# Side-chain changes in a minibinder against Gin

The site on Gin, the inhibitor of sigma-G from Bacillales, posed a problem of mixed chemistry. A helix bearing isoleucines and methionine lay alongside strands and loops rich in acidic residues, so a binder had to cover hydrocarbon while accommodating charge. All structures and outcomes described here were computed, and none was measured.

Target sequence: MTSIIDRMISINNYKNKVKWCVICDQGWVEILKEAKSNKLILCCSECESTWEHPNYVHNAEKASSTDELLVEPDDDEIKHWEKYIIER

The starting design, a helical minibinder of 91 residues, served as the first baseline: NQKERARLERVAQLLMKKLERHRKRLKRDHGIDITERRAIKIFLRFMAAQGRPSISHLTKEVVENFDFKIFLAEAKKVKARVDAIKGRKLQ

Folding the sequences together gives this model.
């Protein structure tokens, strides 16, 4: 994602949303990437609770948090998790 | 169209500079640290509240109207919500 506008559109539309957040009930859990490690992570758009894999996002007890900088992944980076993404 | 896209990108650059100033002021003066991604979300909510839910509605005027007072009010709500969630996890 190189364009500011494309990034804003992705954020505004929750492009990579996986599930409505079970922690806060106010945001979408989205696929993001840790900037330093390039590791994929799930993160709620509102409360910022995190999960390590889409299979765990329904489970509040597996939720954690992170201080790492999270960025938008490219479409090719998330291809193996594409099946978890909900269309809007 | 390419002209419209170029206009939007130029205004978006102005927005990103303003959001960075707002984030720095927020951290310096109020001790609240939010991500750039969160600041963008706050701005997008402001646009929608102005009757402008589409990115195509982005203008220099909208960016100029997004003053720090508006940004601060929403950032405080976000912090309160996050702190409440963290409080429950620590128990």
């Amino acid at each position: 994602m190189t364009s500011i506008i494309d990034r804003m559109i992705s954020i505004n539309n929750y492009k990579n949303k996986v599930k409505w957040c079970v922690i806060c009930d106010q945001g979408w859990v989205e696929i993001l990437k840790e900037a330093k490690s390039n590791k994929l992570i799930l993160c709620c758009s509102e409360c910022e609770s995190t999960w390590e894999h889409p299979n765990y996002v329904h489970n509040a007890e597996k939720a954690s948090s992170t201080d790492e900088l999270l960025v938008e992944p490219d479409d090719d980076e998330i291809k193996h998790w594409e099946k978890y993404i909900i269309e809007r | 169209n390419q002209k419209e896209r170029a206009r939007l990108e130029r205004v978006a650059q102005l927005l990103m500079k303003k959001l960075e100033r707002h984030r720095k002021r927020l951290k310096r003066d109020h001790g609240i640290d939010i991500t750039e991604r969160r600041a963008i979300k706050i701005f997008l909510r402001f646009m929608a509240a102005q009757g402008r839910p589409s990115i195509s509605h982005l203008t220099k005027e909208v960016v100029e109207n997004f003053d720090f007072k508006i940004f601060l009010a929403e950032a405080k709500k976000v912090k309160a919500r996050v702190d409440a969630i963290k409080g429950r996890k620590l128990q």

## 1. Position 38

Lysine in place of Arg38, in the binder's second helix, was expected to enhance affinity. Arginine had packed against target Glu46, hydrogen-bonded to the backbone of Ser45 and Glu46, and formed a salt bridge with Glu48. Lysine kept only the salt bridge, so the contacts did not explain the gain. This mutant became the baseline.

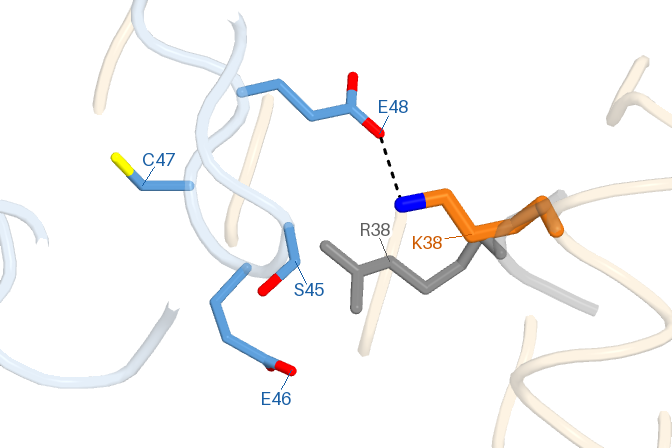
Lysine in place of Arg38 near target Ser45, Glu46 and Glu48, with the old side chain gray, the new one orange and target residues blue. The close-ups each come from a single predicted structure, whose polar contacts are dashed; the discussion ignores those that don't recur across predictions.

## 2. Positions 9, 38, 40 and 45

With aspartate in place of Glu9, arginine in place of Lys38, and methionine in place of both Ile40 and Arg45, the mutant ranked far lower. No reliable pose emerged. The original residues had engaged target Ser3 and Ile5, Glu48, Ile11, and Glu46, respectively. Blame could not be divided among the changes, and the baseline stayed.

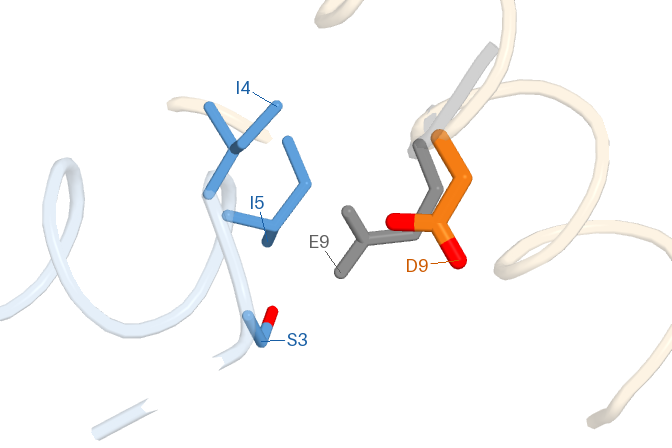
Aspartate in place of Glu9, laid onto the earlier pose, beside target Ser3, Ile4 and Ile5.

## 3. Position 40

Tyrosine in place of Ile40 gave a much poorer predicted binder and was dropped. From the second helix, isoleucine had packed against target Ile11, whereas the mutant could not be placed with confidence. The aromatic ring may have been too bulky for that spot.

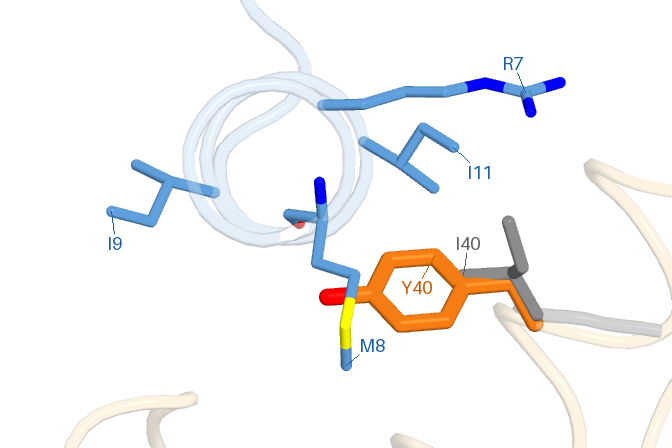
Tyrosine in place of Ile40, laid onto the earlier pose, near target Arg7, Met8 and Ile11.

## 4. Position 12

Glycine in place of Ala12 came out behind in the prediction. Alanine's methyl group, on the first helix, had rested against target Ile4 and Ile5, which glycine hardly reached. Lost packing and glycine's weak preference for helices could both have contributed. Alanine was retained.

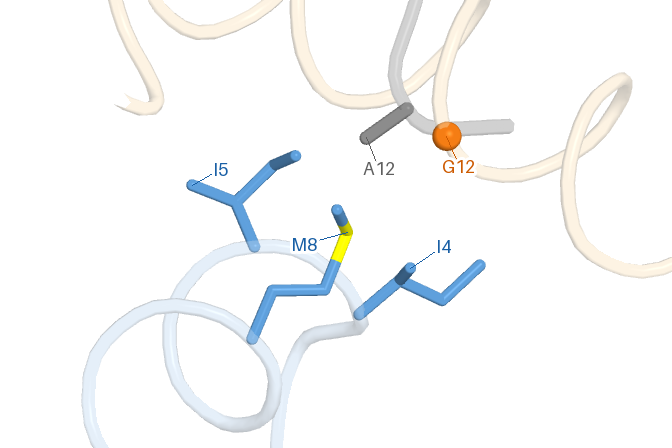
Glycine in place of Ala12, opposite target Ile4, Ile5 and Met8.

## 5. Position 37

The predicted effect of glutamine in place of Arg37 was strongly negative, with no dependable pose. This second-helix arginine had packed on target Ile11 and Leu32 while forming salt bridges with Glu30 and Glu72. Glutamine, shorter and neutral, presumably could not serve both roles, and the baseline was kept.

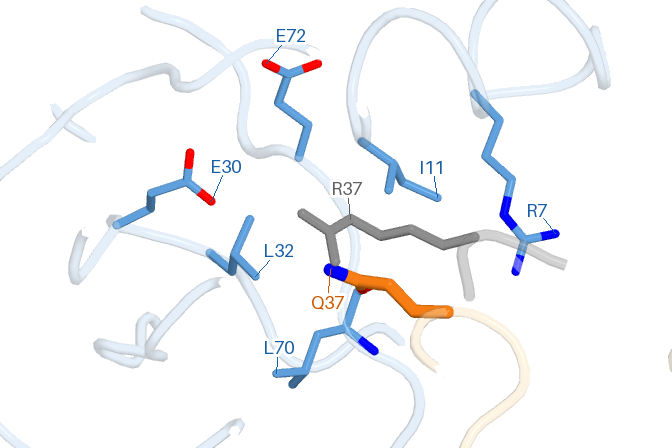
Glutamine in place of Arg37 among target Ile11, Glu30, Leu32 and Glu72.

## 6. Position 86

Asparagine in place of Lys86, in the fourth helix, ranked far lower and was discarded. Neither residue held a steady contact with the target, and the only addition elsewhere was packing of binder Lys38 on target Glu48. The contacts left the drop unexplained.

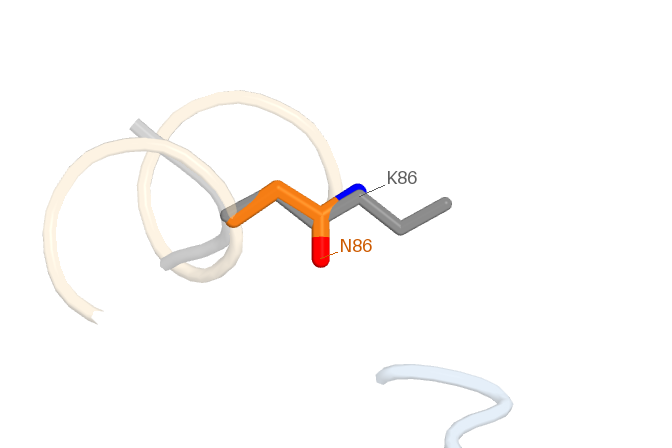
Asparagine in place of Lys86, with the old binder laid onto the new pose and no target residue near enough to draw.

## 7. Position 40

Tryptophan in place of Ile40 was expected to reduce affinity greatly. The baseline's packing against target Ile11 gave way to an uncertain pose, as it had with tyrosine. Together these results suggested little room for an aromatic ring here, and isoleucine stayed.

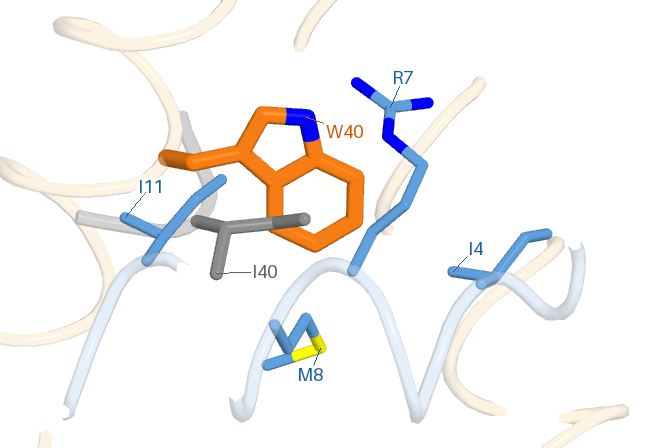
Tryptophan in place of Ile40 near target Arg7, Met8 and Ile11.

## 8. Position 44

With asparagine in place of Leu44, the mutant came out far behind in the prediction and was set aside. Leucine had packed from the second helix onto target Ile11 and Asn12; asparagine only grazed those residues and Met8. Binder Lys41 gained packing on target Ser45, but this apparently could not offset the loss of leucine's nonpolar surface.

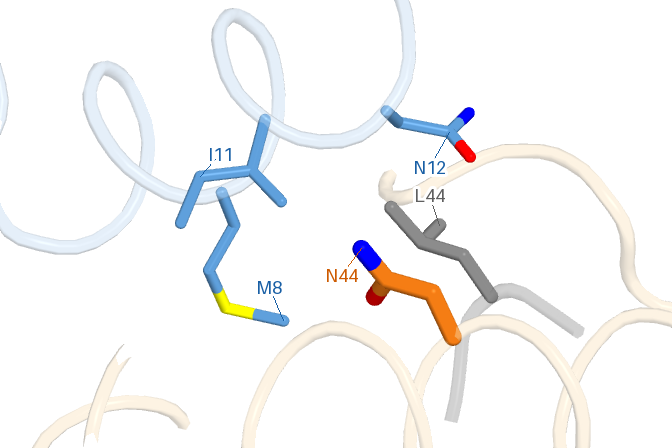
Asparagine in place of Leu44, facing target Met8, Ile11 and Asn12.

## 9. Position 85

Phenylalanine in place of Ile85 made a much better predicted binder. In the baseline, this fourth-helix isoleucine had packed only on target Cys47, while the ring reached Ile23 and Cys24 as well. Its broad face probably covered this nonpolar loop patch more fully. Binder Ile40 also gained packing on target Arg7, and the mutant became the baseline.

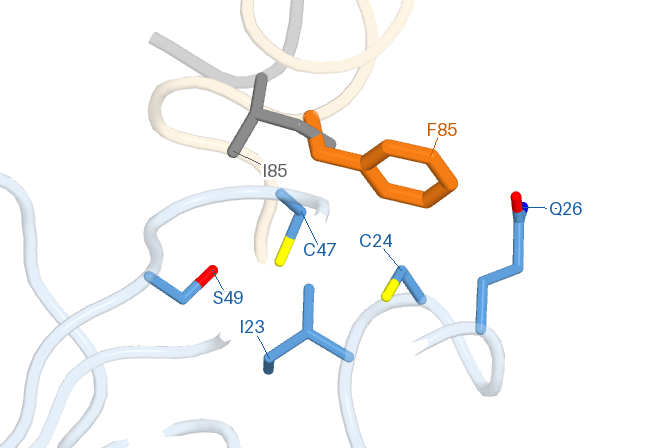
Phenylalanine in place of Ile85 beside target Ile23, Cys24 and Cys47.

## 10. Positions 38, 55, 85 and 90

Tyrosine in place of Lys38, valine in place of both Ile55 and Phe85, and threonine in place of Leu90 together ranked far lower, without a trustworthy pose. Lys38 had bonded to target Glu48 and the Ser45 backbone, and the loop residue Ile55 had covered target Ile5, Met8 and Ile9. Phe85 had held its patch, while Leu90 scarcely met the target. Lost charge or reduced packing might have been responsible, but no change was isolated and none was kept.

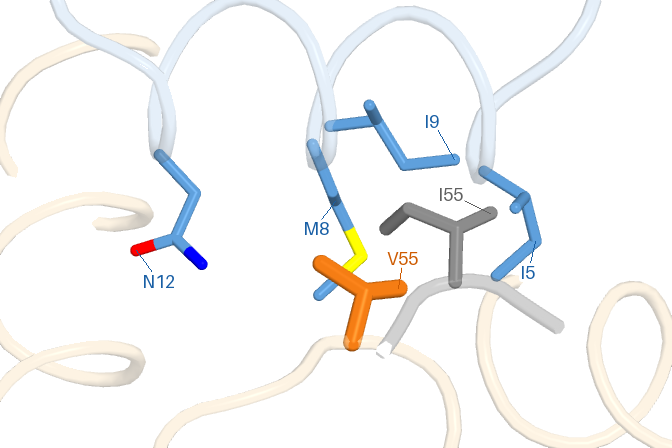
Valine in place of Ile55 near target Ile5, Met8, Ile9 and Asn12.

## 11. Position 9

On its own, aspartate in place of Glu9 had a large negative predicted effect. Glutamate, in the first helix, had hydrogen-bonded to target Ser3 and packed on Ile5. Aspartate lost the bond and merely brushed Ile5. Since the charge was unchanged, reach seemed to matter, and this change may also have harmed mutant 2. Glutamate remained.

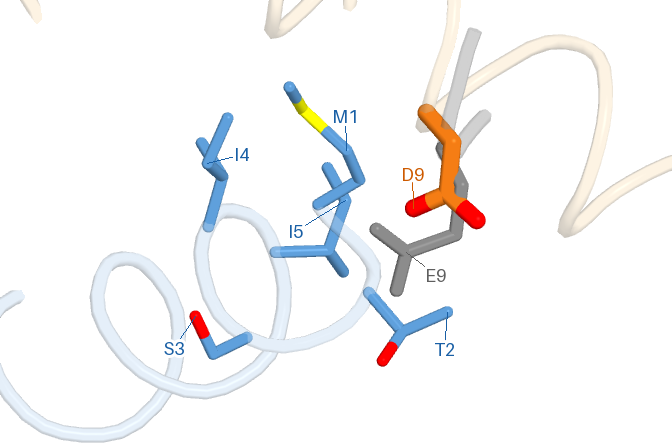
Aspartate in place of Glu9 beside target Ser3, Ile4 and Ile5.

## 12. Positions 14, 24, 41 and 86

Glutamate in place of both Leu14 and Lys24, with arginine in place of both Lys41 and Lys86, came out ahead in the prediction. The first-helix positions, 14 and 24, had no steady target contact before or after. Arg41 preserved lysine's packing on target Ile11 and salt bridge with Glu30, adding packing on Tyr14 and a hydrogen bond to the Ile11 backbone.

Lys86 had only skimmed target Ser65 and Asp67, whereas Arg86 bonded to the Thr66 backbone and formed a salt bridge with Asp67. Binder Arg45 also gained a hydrogen bond to target Tyr14. Arginine's reach and hydrogen-bond donors plausibly helped, although no single change could be credited. All four entered the baseline.

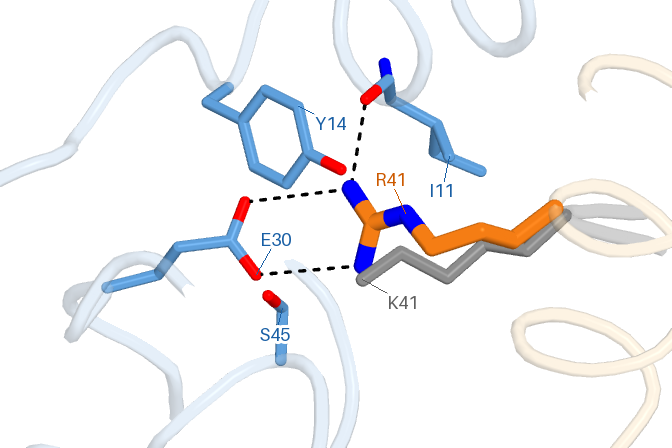
Arginine in place of Lys41 among target Ile11, Tyr14, Glu30 and Ser45.

## 13. Position 16

Glutamine in place of Met16 was expected to reduce affinity and was not adopted. Both packed on target Ile4, but the first-helix neighbors Ala12 and Gln13 lost their contact with it, amid other shifts across the interface. A polar amide was probably a less suitable partner for isoleucine.

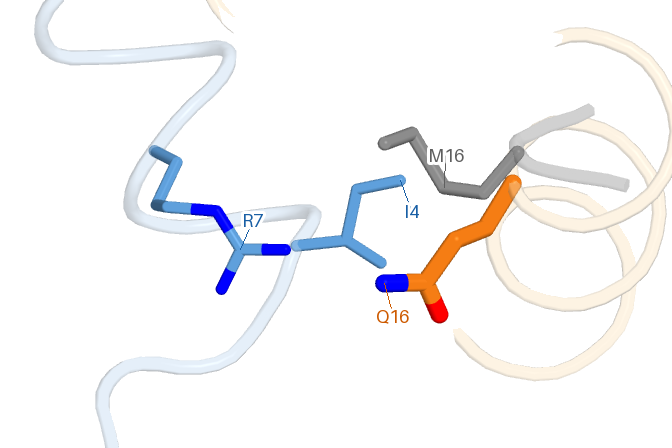
Glutamine in place of Met16 near target Ile4 and Arg7.

## 14. Positions 8, 36, 44 and 82

Arginine in place of Glu36, with alanine in place of Leu8, Leu44 and Val82, yielded a far poorer predicted binder. The charge reversal removed a salt bridge with target Arg7. The alanines largely gave up packing on target Ile5, on Ile11 and Asn12, and on Glu48, respectively. Any of these losses could have mattered, and the baseline stood.

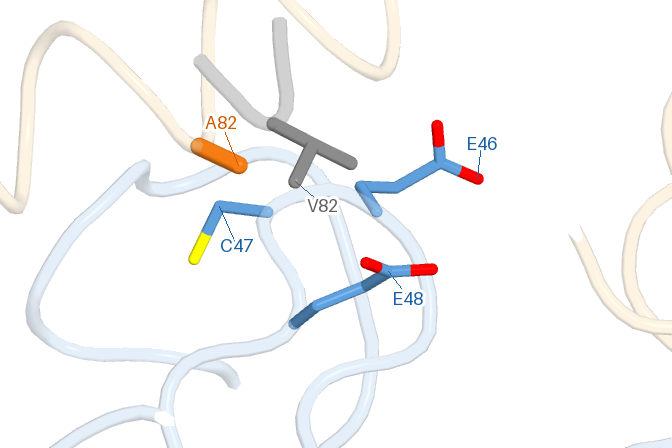
Alanine in place of Val82 near target Glu46, Cys47 and Glu48.

## 15. Position 41

Valine in place of Arg41 ranked much lower. It made only marginal contact with target Ile11, giving up the backbone hydrogen bond, the Tyr14 packing and the Glu30 salt bridge. Binder Arg45 also lost its bond to target Tyr14. The position appeared to need a long, positively charged side chain, and arginine was retained.

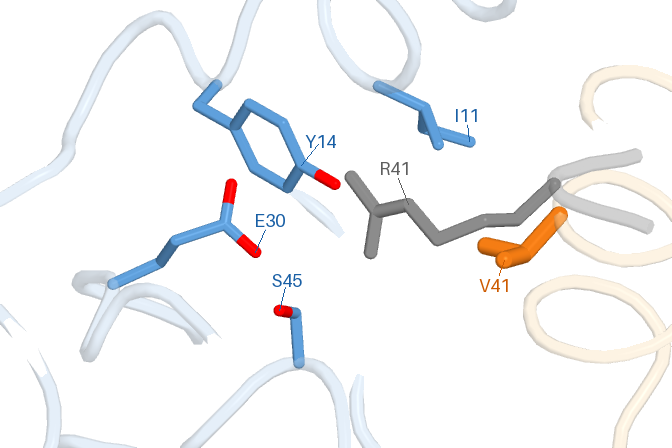
Valine in place of Arg41, opposite target Ile11, Tyr14 and Glu30.

## 16. Position 15

Glutamine in place of Leu15 left predicted affinity about the same. Leucine had packed on target Met8, which glutamine scarcely contacted. Binder Ala12, Met16 and Leu44 gained packing on that methionine, perhaps compensating, although Phe43 lost it. The baseline was unchanged.

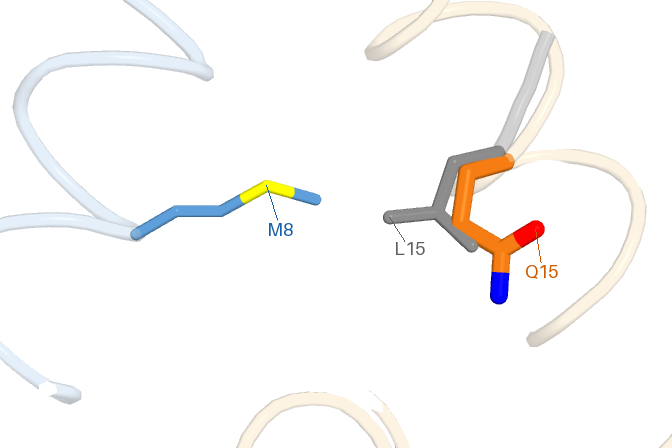
Glutamine in place of Leu15 beside target Met8.

## The resulting design

Mutant 12 was the best overall, ranking far higher than the start, with a confidently predicted interface. It carried Glu14, Glu24, Lys38, Arg41, Phe85 and Arg86.

Final sequence: NQKERARLERVAQELMKKLERHRERLKRDHGIDITERKAIRIFLRFMAAQGRPSISHLTKEVVENFDFKIFLAEAKKVKARVDAFRGRKLQ

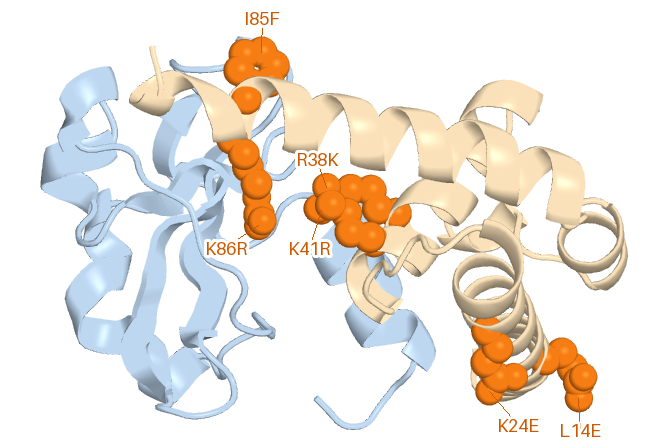
The final complex, with the target pale blue, the binder pale orange and side chains differing from the start as orange spheres.

## What the predictions favored

Along the target helix, the predictions favored close nonpolar packing: binder Ala12 and Met16 against target Ile4, and Ile40 and Leu44 against Ile11. Binder Ile55 also covered this helix but was never changed alone, while position 15 tolerated glutamine. Binder Glu9 seemed to need its full length to reach target Ser3. On the loop patch of target Ile23, Cys24 and Cys47, phenylalanine at position 85 gave the largest predicted gain.

Near the target's acidic residues, long cations were preferred: binder Arg37 and Arg41 at Glu30, Lys38 at Glu48, and, with less direct evidence, Arg86 at Asp67. The predictions argued against aromatics at binder position 40, glycine at 12, polar amides at 16 and 44, aspartate at 9, and shorter neutral residues at 37, 41 and 86.